Engineer: Here are the two sequences we start from. What is the target, and where does the binder sit on it?
Target: MTLLKFFLIAFVLVLPQHGHADDSRKHYYTDIPGIEANVLIKTTTSWNGAKLPSYGEGQPEITIIRYRFAPGASIPMHMHPVINAGVLLQGELHIFTKTGEKISLKAGEPLVELFKEWHYGSNPGVEPVDLIVVYAGTVGTPLTIREK
Starting design, an antibody Fv with VH as HC and VL as LC: VH: QVQLQQSDAELVKPGASVKISCKASGYNSDKIEIHWAKQKPEQGLEWIGYIKPESGTTKYNEKFKGKATLTADKSSSTAYMQLNSLTSEDSAVYFCKRNSIAHWGQGTTLTVSS VL: DIQMTQSPASLSVSVGETVTITCRASENINNEVAWYQQKQGKSPQLLVYAASNLLDGVPSRFSGSGSGTQYSLKINSLQSEDFGSYYCQHNLNDLWTFGGGTRLEIK

Analyst: The target is a cupin 2 conserved barrel domain protein from Betaproteobacteria. The binder covers strand residues including Glu92, His94, Phe96, Lys102, Lys106 and Glu109, plus loops around Ile41, Trp47 to Ala50, and Pro124. HC leans mostly on the Trp47 loop, LC on the strands and Pro124. Both chains are numbered straight along the sequence, not by an antibody scheme. The binding labels here come from scoring interfaces in predicted structures, so structures and outcomes alike are computed, not measured.

Engineer: Take LC Glu32 to Tyr, in CDR-L1. What does the glutamate do?

Analyst: It hydrogen-bonds to target His94, packs against His94 and Phe96, and forms a salt bridge with Lys102. The edit is computed to be unfavorable, so the starting sequence remains the working design. Tyr32 has no reliably modelled position, so its contacts can't be read. A likely reason is that tyrosine has no negative charge to offer Lys102.

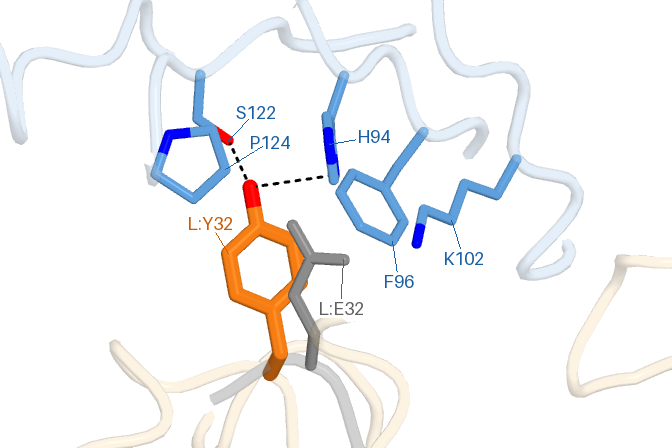
Close-up of LC Glu32 to Tyr, with the old side chain in gray, the new one in orange and target residues, including His94, Phe96 and Lys102, in blue. The close-ups each come from a single predicted structure, whose polar contacts are dashed; the text goes by what most predictions agree on, which may be fewer bonds.

Engineer: Next, LC Asn53 to Gly, in CDR-L2?

Analyst: Asn53 makes only marginal contact with target Tyr120. This edit is computed to be neutral, about level with the working design, and is not carried forward. Gly53 has no lasting contact, and LC Tyr49 stops packing on Thr97. Presumably little changes because the asparagine contributes little in this pose.

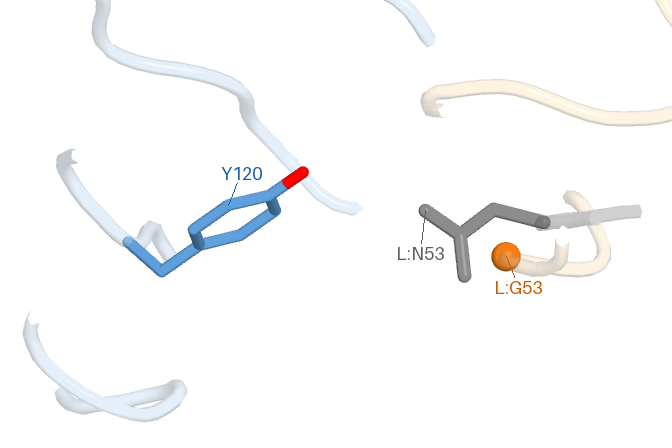
Close-up of LC Asn53 to Gly beside target Tyr120.

Engineer: And LC Trp96 to His, in CDR-L3?

Analyst: Trp96 has no steady contact with the target. The design is computed to be favorable, and His96 joins the working design. The histidine doesn't touch the target either; the changes lie elsewhere. HC Arg98 gains a salt bridge with Glu101, HC Ile101 packs on Gly100, and LC Asn53 hydrogen-bonds to Tyr120, while HC Asn99 loses its contacts with Lys102. The benefit is probably indirect, and the contacts don't show how it arises.

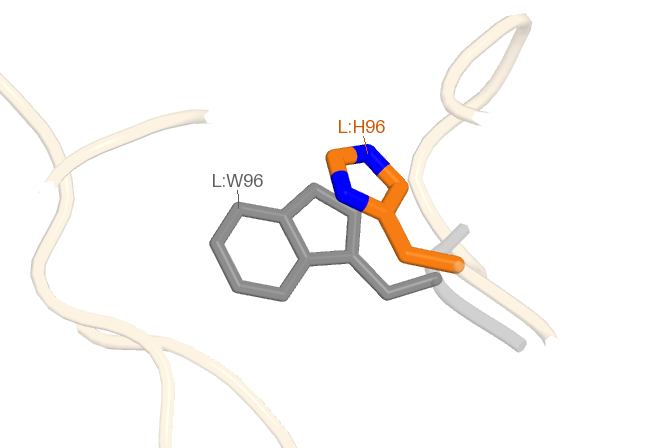
Close-up of LC Trp96 to His, with no target residue near enough to be drawn.

Engineer: What about HC Ile32 to Leu, in CDR-H1?

Analyst: Ile32 packs on target Trp47. Computed against the working design, the swap is neutral, so isoleucine stays. Leu32 still packs on Trp47 and adds Ile103. The two side chains are both greasy and similar in size, which probably explains the small difference.

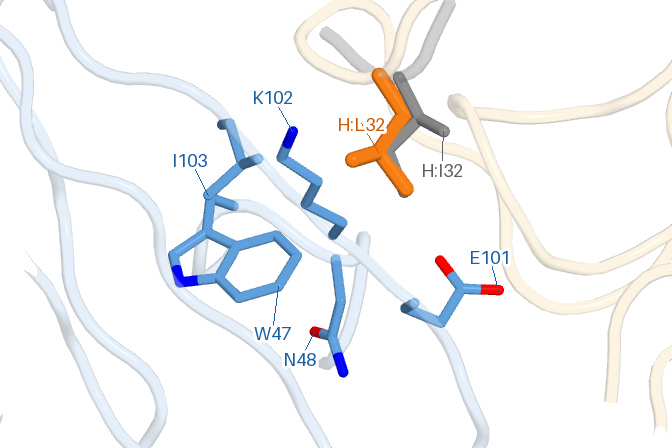
Close-up of HC Ile32 to Leu, with target Trp47, Asn48 and Ile103 among the residues drawn.

Engineer: Now three LC edits together: Asn30 to Ile, Asn91 to Tyr and Asp94 to Glu.

Analyst: Asn30 packs on Pro124 and its side chain hydrogen-bonds to that residue's backbone. Asn91 hydrogen-bonds to Lys102 through its own backbone, and Asp94 forms a salt bridge with Lys106. Together the edits are computed to be strongly unfavorable, and the working design is unchanged. Ile30 keeps only the packing. Tyr91 keeps the backbone bond and packs on Phe96 and Lys102, and Glu94 keeps its salt bridge. LC Asn53 loses its bond to Tyr120. The lost polar contacts may matter, but the blame can't be divided among the edits.

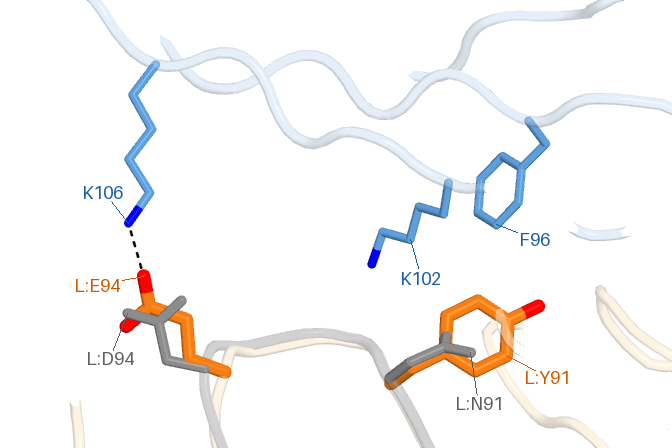
Close-up of LC Asn91 to Tyr and Asp94 to Glu, near target Phe96, Lys102 and Lys106.

Engineer: On HC, Lys31 to Trp, Ala102 to Gln and His103 to Tyr?

Analyst: Lys31 packs on target Ile41 and Trp47, Ala102 packs on Gly100, and His103 only grazes Glu101. As a set, these edits are computed to be unfavorable, and none is kept. Trp31 has just slight contact with Gly49 and Ile103, and Gln102 with Thr99, though Tyr103 packs on Glu101. HC Tyr27 and Ser29 also lose contacts with the Trp47 to Ala50 loop. Trp31 may simply be too bulky here, but no edit is tested alone.

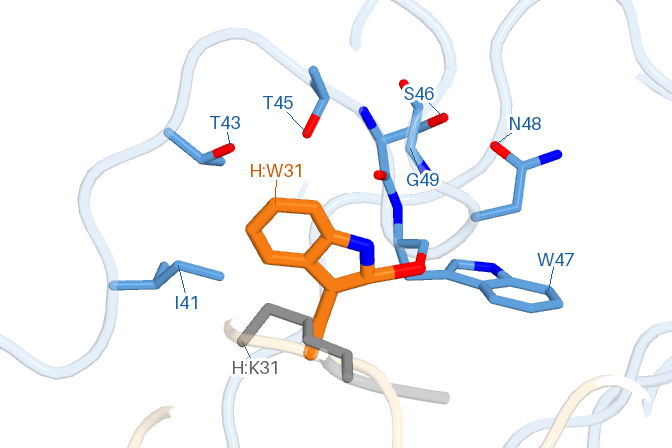
Close-up of HC Lys31 to Trp, near target Ile41, Trp47 and Gly49.

Engineer: Staying in CDR-H1, HC Tyr27 to Lys, Asn28 to Thr and Lys31 to Gln?

Analyst: Tyr27 packs on target Ala50 and hydrogen-bonds to Glu117, Asn28 lightly touches Asn48 and Gly49, and Lys31 packs on Ile41 and Trp47. The trio is computed to be favorable, and all three edits enter the working design. Lys27 now packs on Asn48, Gly49 and Ala50, Thr28 stays marginal, and Gln31 keeps both of Lys31's partners. Nearby, HC Tyr50 gains a hydrogen bond to Lys106 and HC Lys52 one to the backbone of Ser104. Perhaps Gln31 helps by packing without a charge, but the credit belongs to the group.

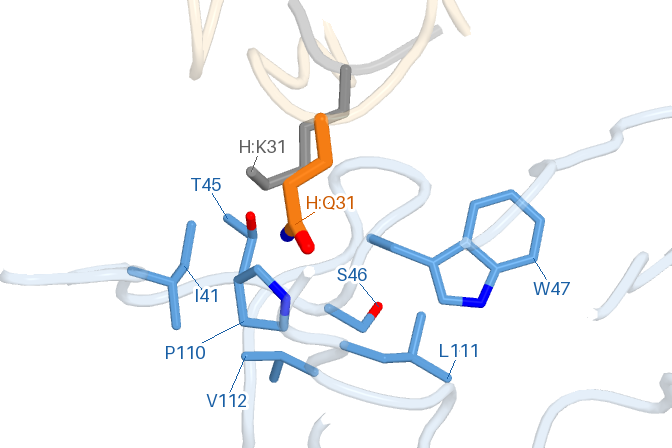
Close-up of HC Lys31 to Gln, with target Ile41, Trp47 and Pro110 among the residues drawn.

Engineer: Then HC Ile32 to Leu again, this time with LC Asn53 to Trp and LC Asn91 to Asp?

Analyst: Ile32 now packs on target Trp47 and Asn48. Asn53 hydrogen-bonds to Tyr120, and Asn91 packs on Lys102 and bonds to it through both backbone and side chain. The combination is computed to be unfavorable, leaving the working design as it was. Leu32 trades Asn48 for Ile103, Trp53 packs on Met77 instead of bonding to Tyr120, and Asp91 swaps its hydrogen bonds for a salt bridge with Lys102. Trp53 can't replace asparagine's polar contact, which may be part of the cost.

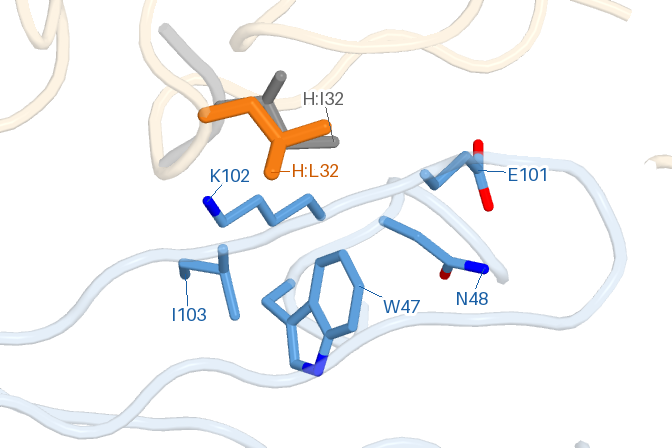
Close-up of HC Ile32 to Leu, near target Trp47, Asn48 and Ile103.

Engineer: HC Ile32 to Leu with Asn99 to Ile and Ile101 to Leu, the last two in CDR-H3?

Analyst: Ile32 is as before. Asn99 lightly touches target Gly100, Glu101 and Lys102, while Ile101 packs on those three and Phe96. The trio is computed to be unfavorable and is dropped. Ile99 packs on Lys102, but Leu101 packs only on Glu101, with a backbone-to-backbone bond to Gly100. HC Arg98 loses its salt bridge with Glu101, though HC Lys27 gains one there. Lost packing on Phe96 is a plausible factor, not an isolated one.

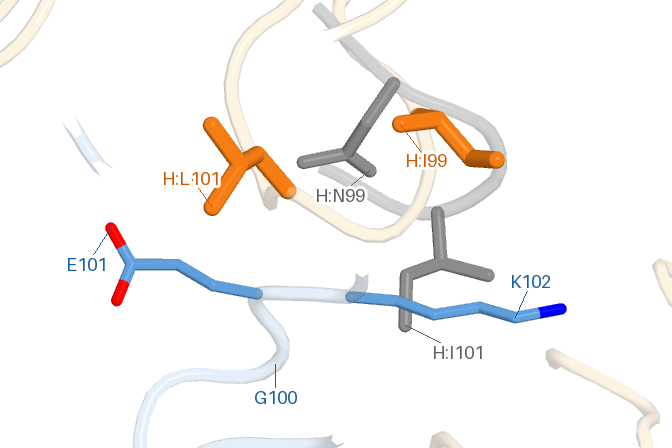
Close-up of HC Asn99 to Ile and Ile101 to Leu, with the old binder laid onto the new pose, near target Gly100, Glu101 and Lys102.

Engineer: HC Lys27 back to Tyr, HC Ile101 to Phe and LC Asn91 to Asp?

Analyst: Lys27 packs on target Asn48, Gly49 and Ala50; Ile101 and Asn91 hold the contacts already described. This design is computed to be strongly unfavorable, so the working design stands. Tyr27 loses Asn48. Phe101 packs on Phe96 and Lys102 but no longer on Gly100 or Glu101, and Asp91 keeps just a salt bridge with Lys102. The larger phenylalanine may fit less well, though the edits can't be separated.

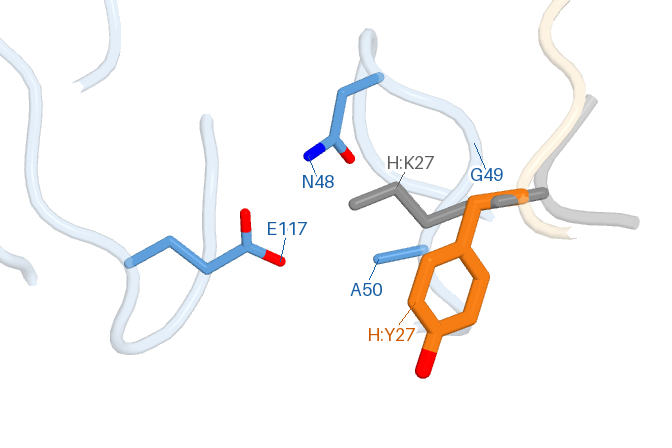
Close-up of HC Lys27 to Tyr, near target Asn48, Gly49, Ala50 and Glu117.

Engineer: HC Gln31 to Tyr, LC Asn30 to Val and LC Asn91 to Trp?

Analyst: Gln31 packs on target Ile41 and Trp47, Asn30 holds Pro124 by packing and a hydrogen bond, and Asn91 grips Lys102. Again the result is computed to be strongly unfavorable, with nothing carried forward. Tyr31 actually gains contacts, reaching Ile103, Leu105 and Pro110 and the backbones of Pro110 and Val112. Val30 only packs, and Trp91 packs on Phe96 and Lys102 without hydrogen bonds. Lost polar contacts on LC may outweigh the HC gains.

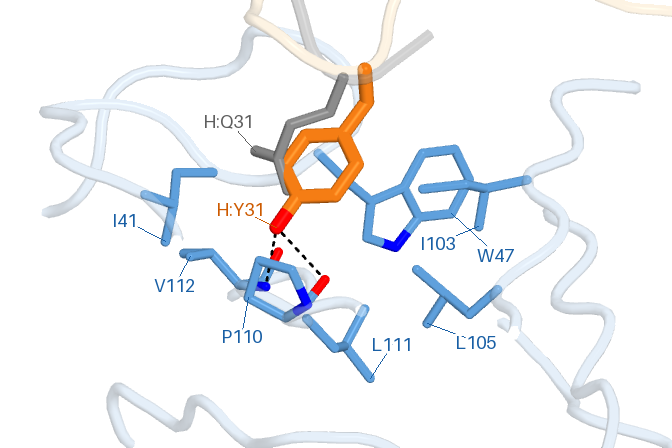
Close-up of HC Gln31 to Tyr, near target Ile41, Trp47, Ile103 and Pro110.

Engineer: HC Arg98 to Tyr, HC Asn99 to Ser and LC Asp94 to Lys?

Analyst: Arg98 hydrogen-bonds to the backbone of target Asn48 and forms a salt bridge with Glu101. Asn99 is marginal, and Asp94 pairs with Lys106, although it also sits near the like-charged Glu92. The set is computed to be unfavorable, and the working design holds. Tyr98 grazes Asn48, Ser99 bonds to the backbone of Lys102, and Lys94 has no steady contact. Two salt bridges disappear, a likely reason given the charges involved.

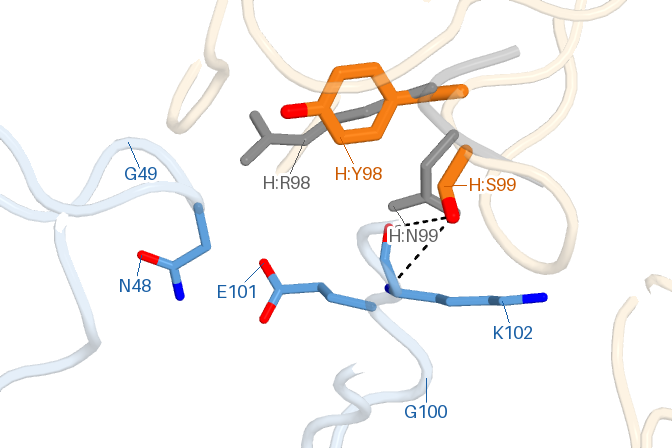
Close-up of HC Arg98 to Tyr and Asn99 to Ser, near target Asn48, Glu101 and Lys102.

Engineer: HC Thr28 to Val, HC Asn99 to Leu and LC Leu92 to Phe?

Analyst: Thr28 and Asn99 have only light contacts, while Leu92 packs on target Pro124. Here too the edits are computed to be unfavorable, and they are not kept. Leu99 packs on Trp47, Asn48 and Glu101, Phe92 still packs on Pro124, and Val28 touches nothing steadily. Meanwhile HC Lys27 loses its packing on Asn48, Gly49 and Ala50. That loss may offset Leu99's gains, but which edit causes it is unclear.

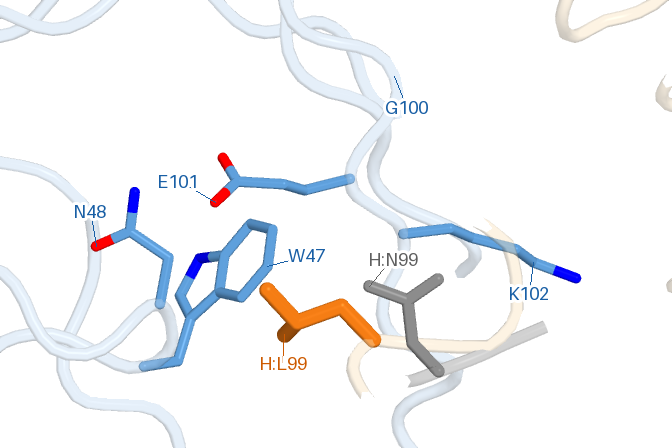
Close-up of HC Asn99 to Leu, near target Trp47, Asn48, Glu101 and Lys102.

Engineer: And on LC, Asn30 to Arg, Tyr49 to Arg and Asn91 to Leu?

Analyst: Tyr49, a framework residue, packs on target Phe96, Thr97, Lys98 and Gly100, and its side chain bonds to the backbone of Thr97. Asn30 and Asn91 keep their usual partners, Pro124 and Lys102. The trio is computed to be strongly unfavorable and goes no further. Arg30 retains both contacts with Pro124, but Arg49 has only a hydrogen bond to Tyr120, and Leu91 only its backbone bond to Lys102. Arginine lacks tyrosine's aromatic ring and brings a positive charge near Lys98, a plausible penalty.

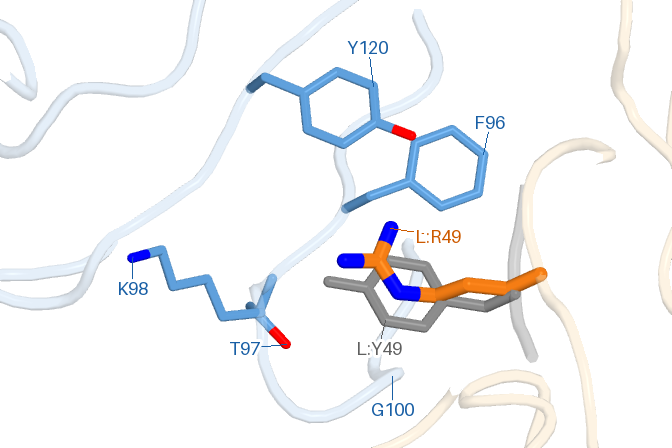
Close-up of LC Tyr49 to Arg, near target Phe96, Thr97, Lys98, Gly100 and Tyr120.

Engineer: So which design is the overall best?

Analyst: The one carrying LC His96 with HC Lys27, Thr28 and Gln31. It is computed to be strongly favorable against the start, with moderate confidence in its predicted interface.
Final design: VH: QVQLQQSDAELVKPGASVKISCKASGKTSDQIEIHWAKQKPEQGLEWIGYIKPESGTTKYNEKFKGKATLTADKSSSTAYMQLNSLTSEDSAVYFCKRNSIAHWGQGTTLTVSS VL: DIQMTQSPASLSVSVGETVTITCRASENINNEVAWYQQKQGKSPQLLVYAASNLLDGVPSRFSGSGSGTQYSLKINSLQSEDFGSYYCQHNLNDLHTFGGGTRLEIK

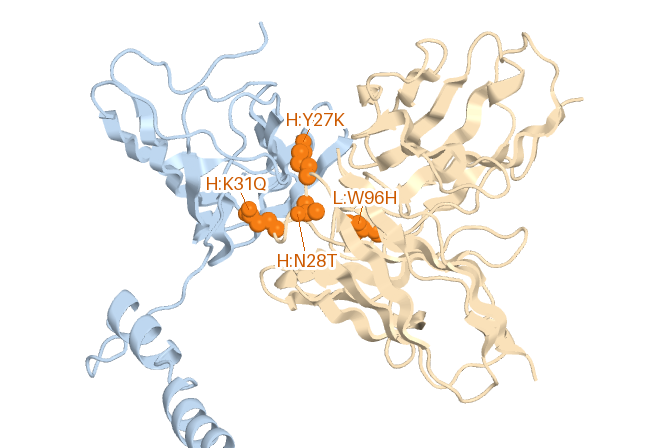
The whole final complex, with the target in pale blue, the binder in pale orange and the side chains that differ from the start as orange spheres.

Engineer: What does this target want from a binder?

Analyst: The predictions favor charge matching along the strands. An acid at LC 32 suits target Lys102, the one such lesson tested by a lone edit. LC Asp94 facing Lys106 and HC Arg98 facing Glu101 look worth keeping, though their replacements come only in groups. At LC 91, asparagine bonds to Lys102, and every group replacing it, with Tyr, Asp, Trp or Leu, is predicted to be worse. LC Asn30 and Tyr49 also look best left alone, with the same caveat.

On HC, position 32 wants a mid-sized greasy side chain against Trp47; alone, Ile and Leu come out about equal. Ile101 looks preferable to Leu or Phe, and Gln31 to an aromatic, but both inferences rest on grouped edits. Lys27 appears to suit the Asn48 to Ala50 loop. LC 96 needs no target contact, yet His is predicted to beat Trp there. Avoid judging an edit by its own new contacts: HC 99 gains some with Ile, Ser or Leu, and each of those designs is still predicted to be worse.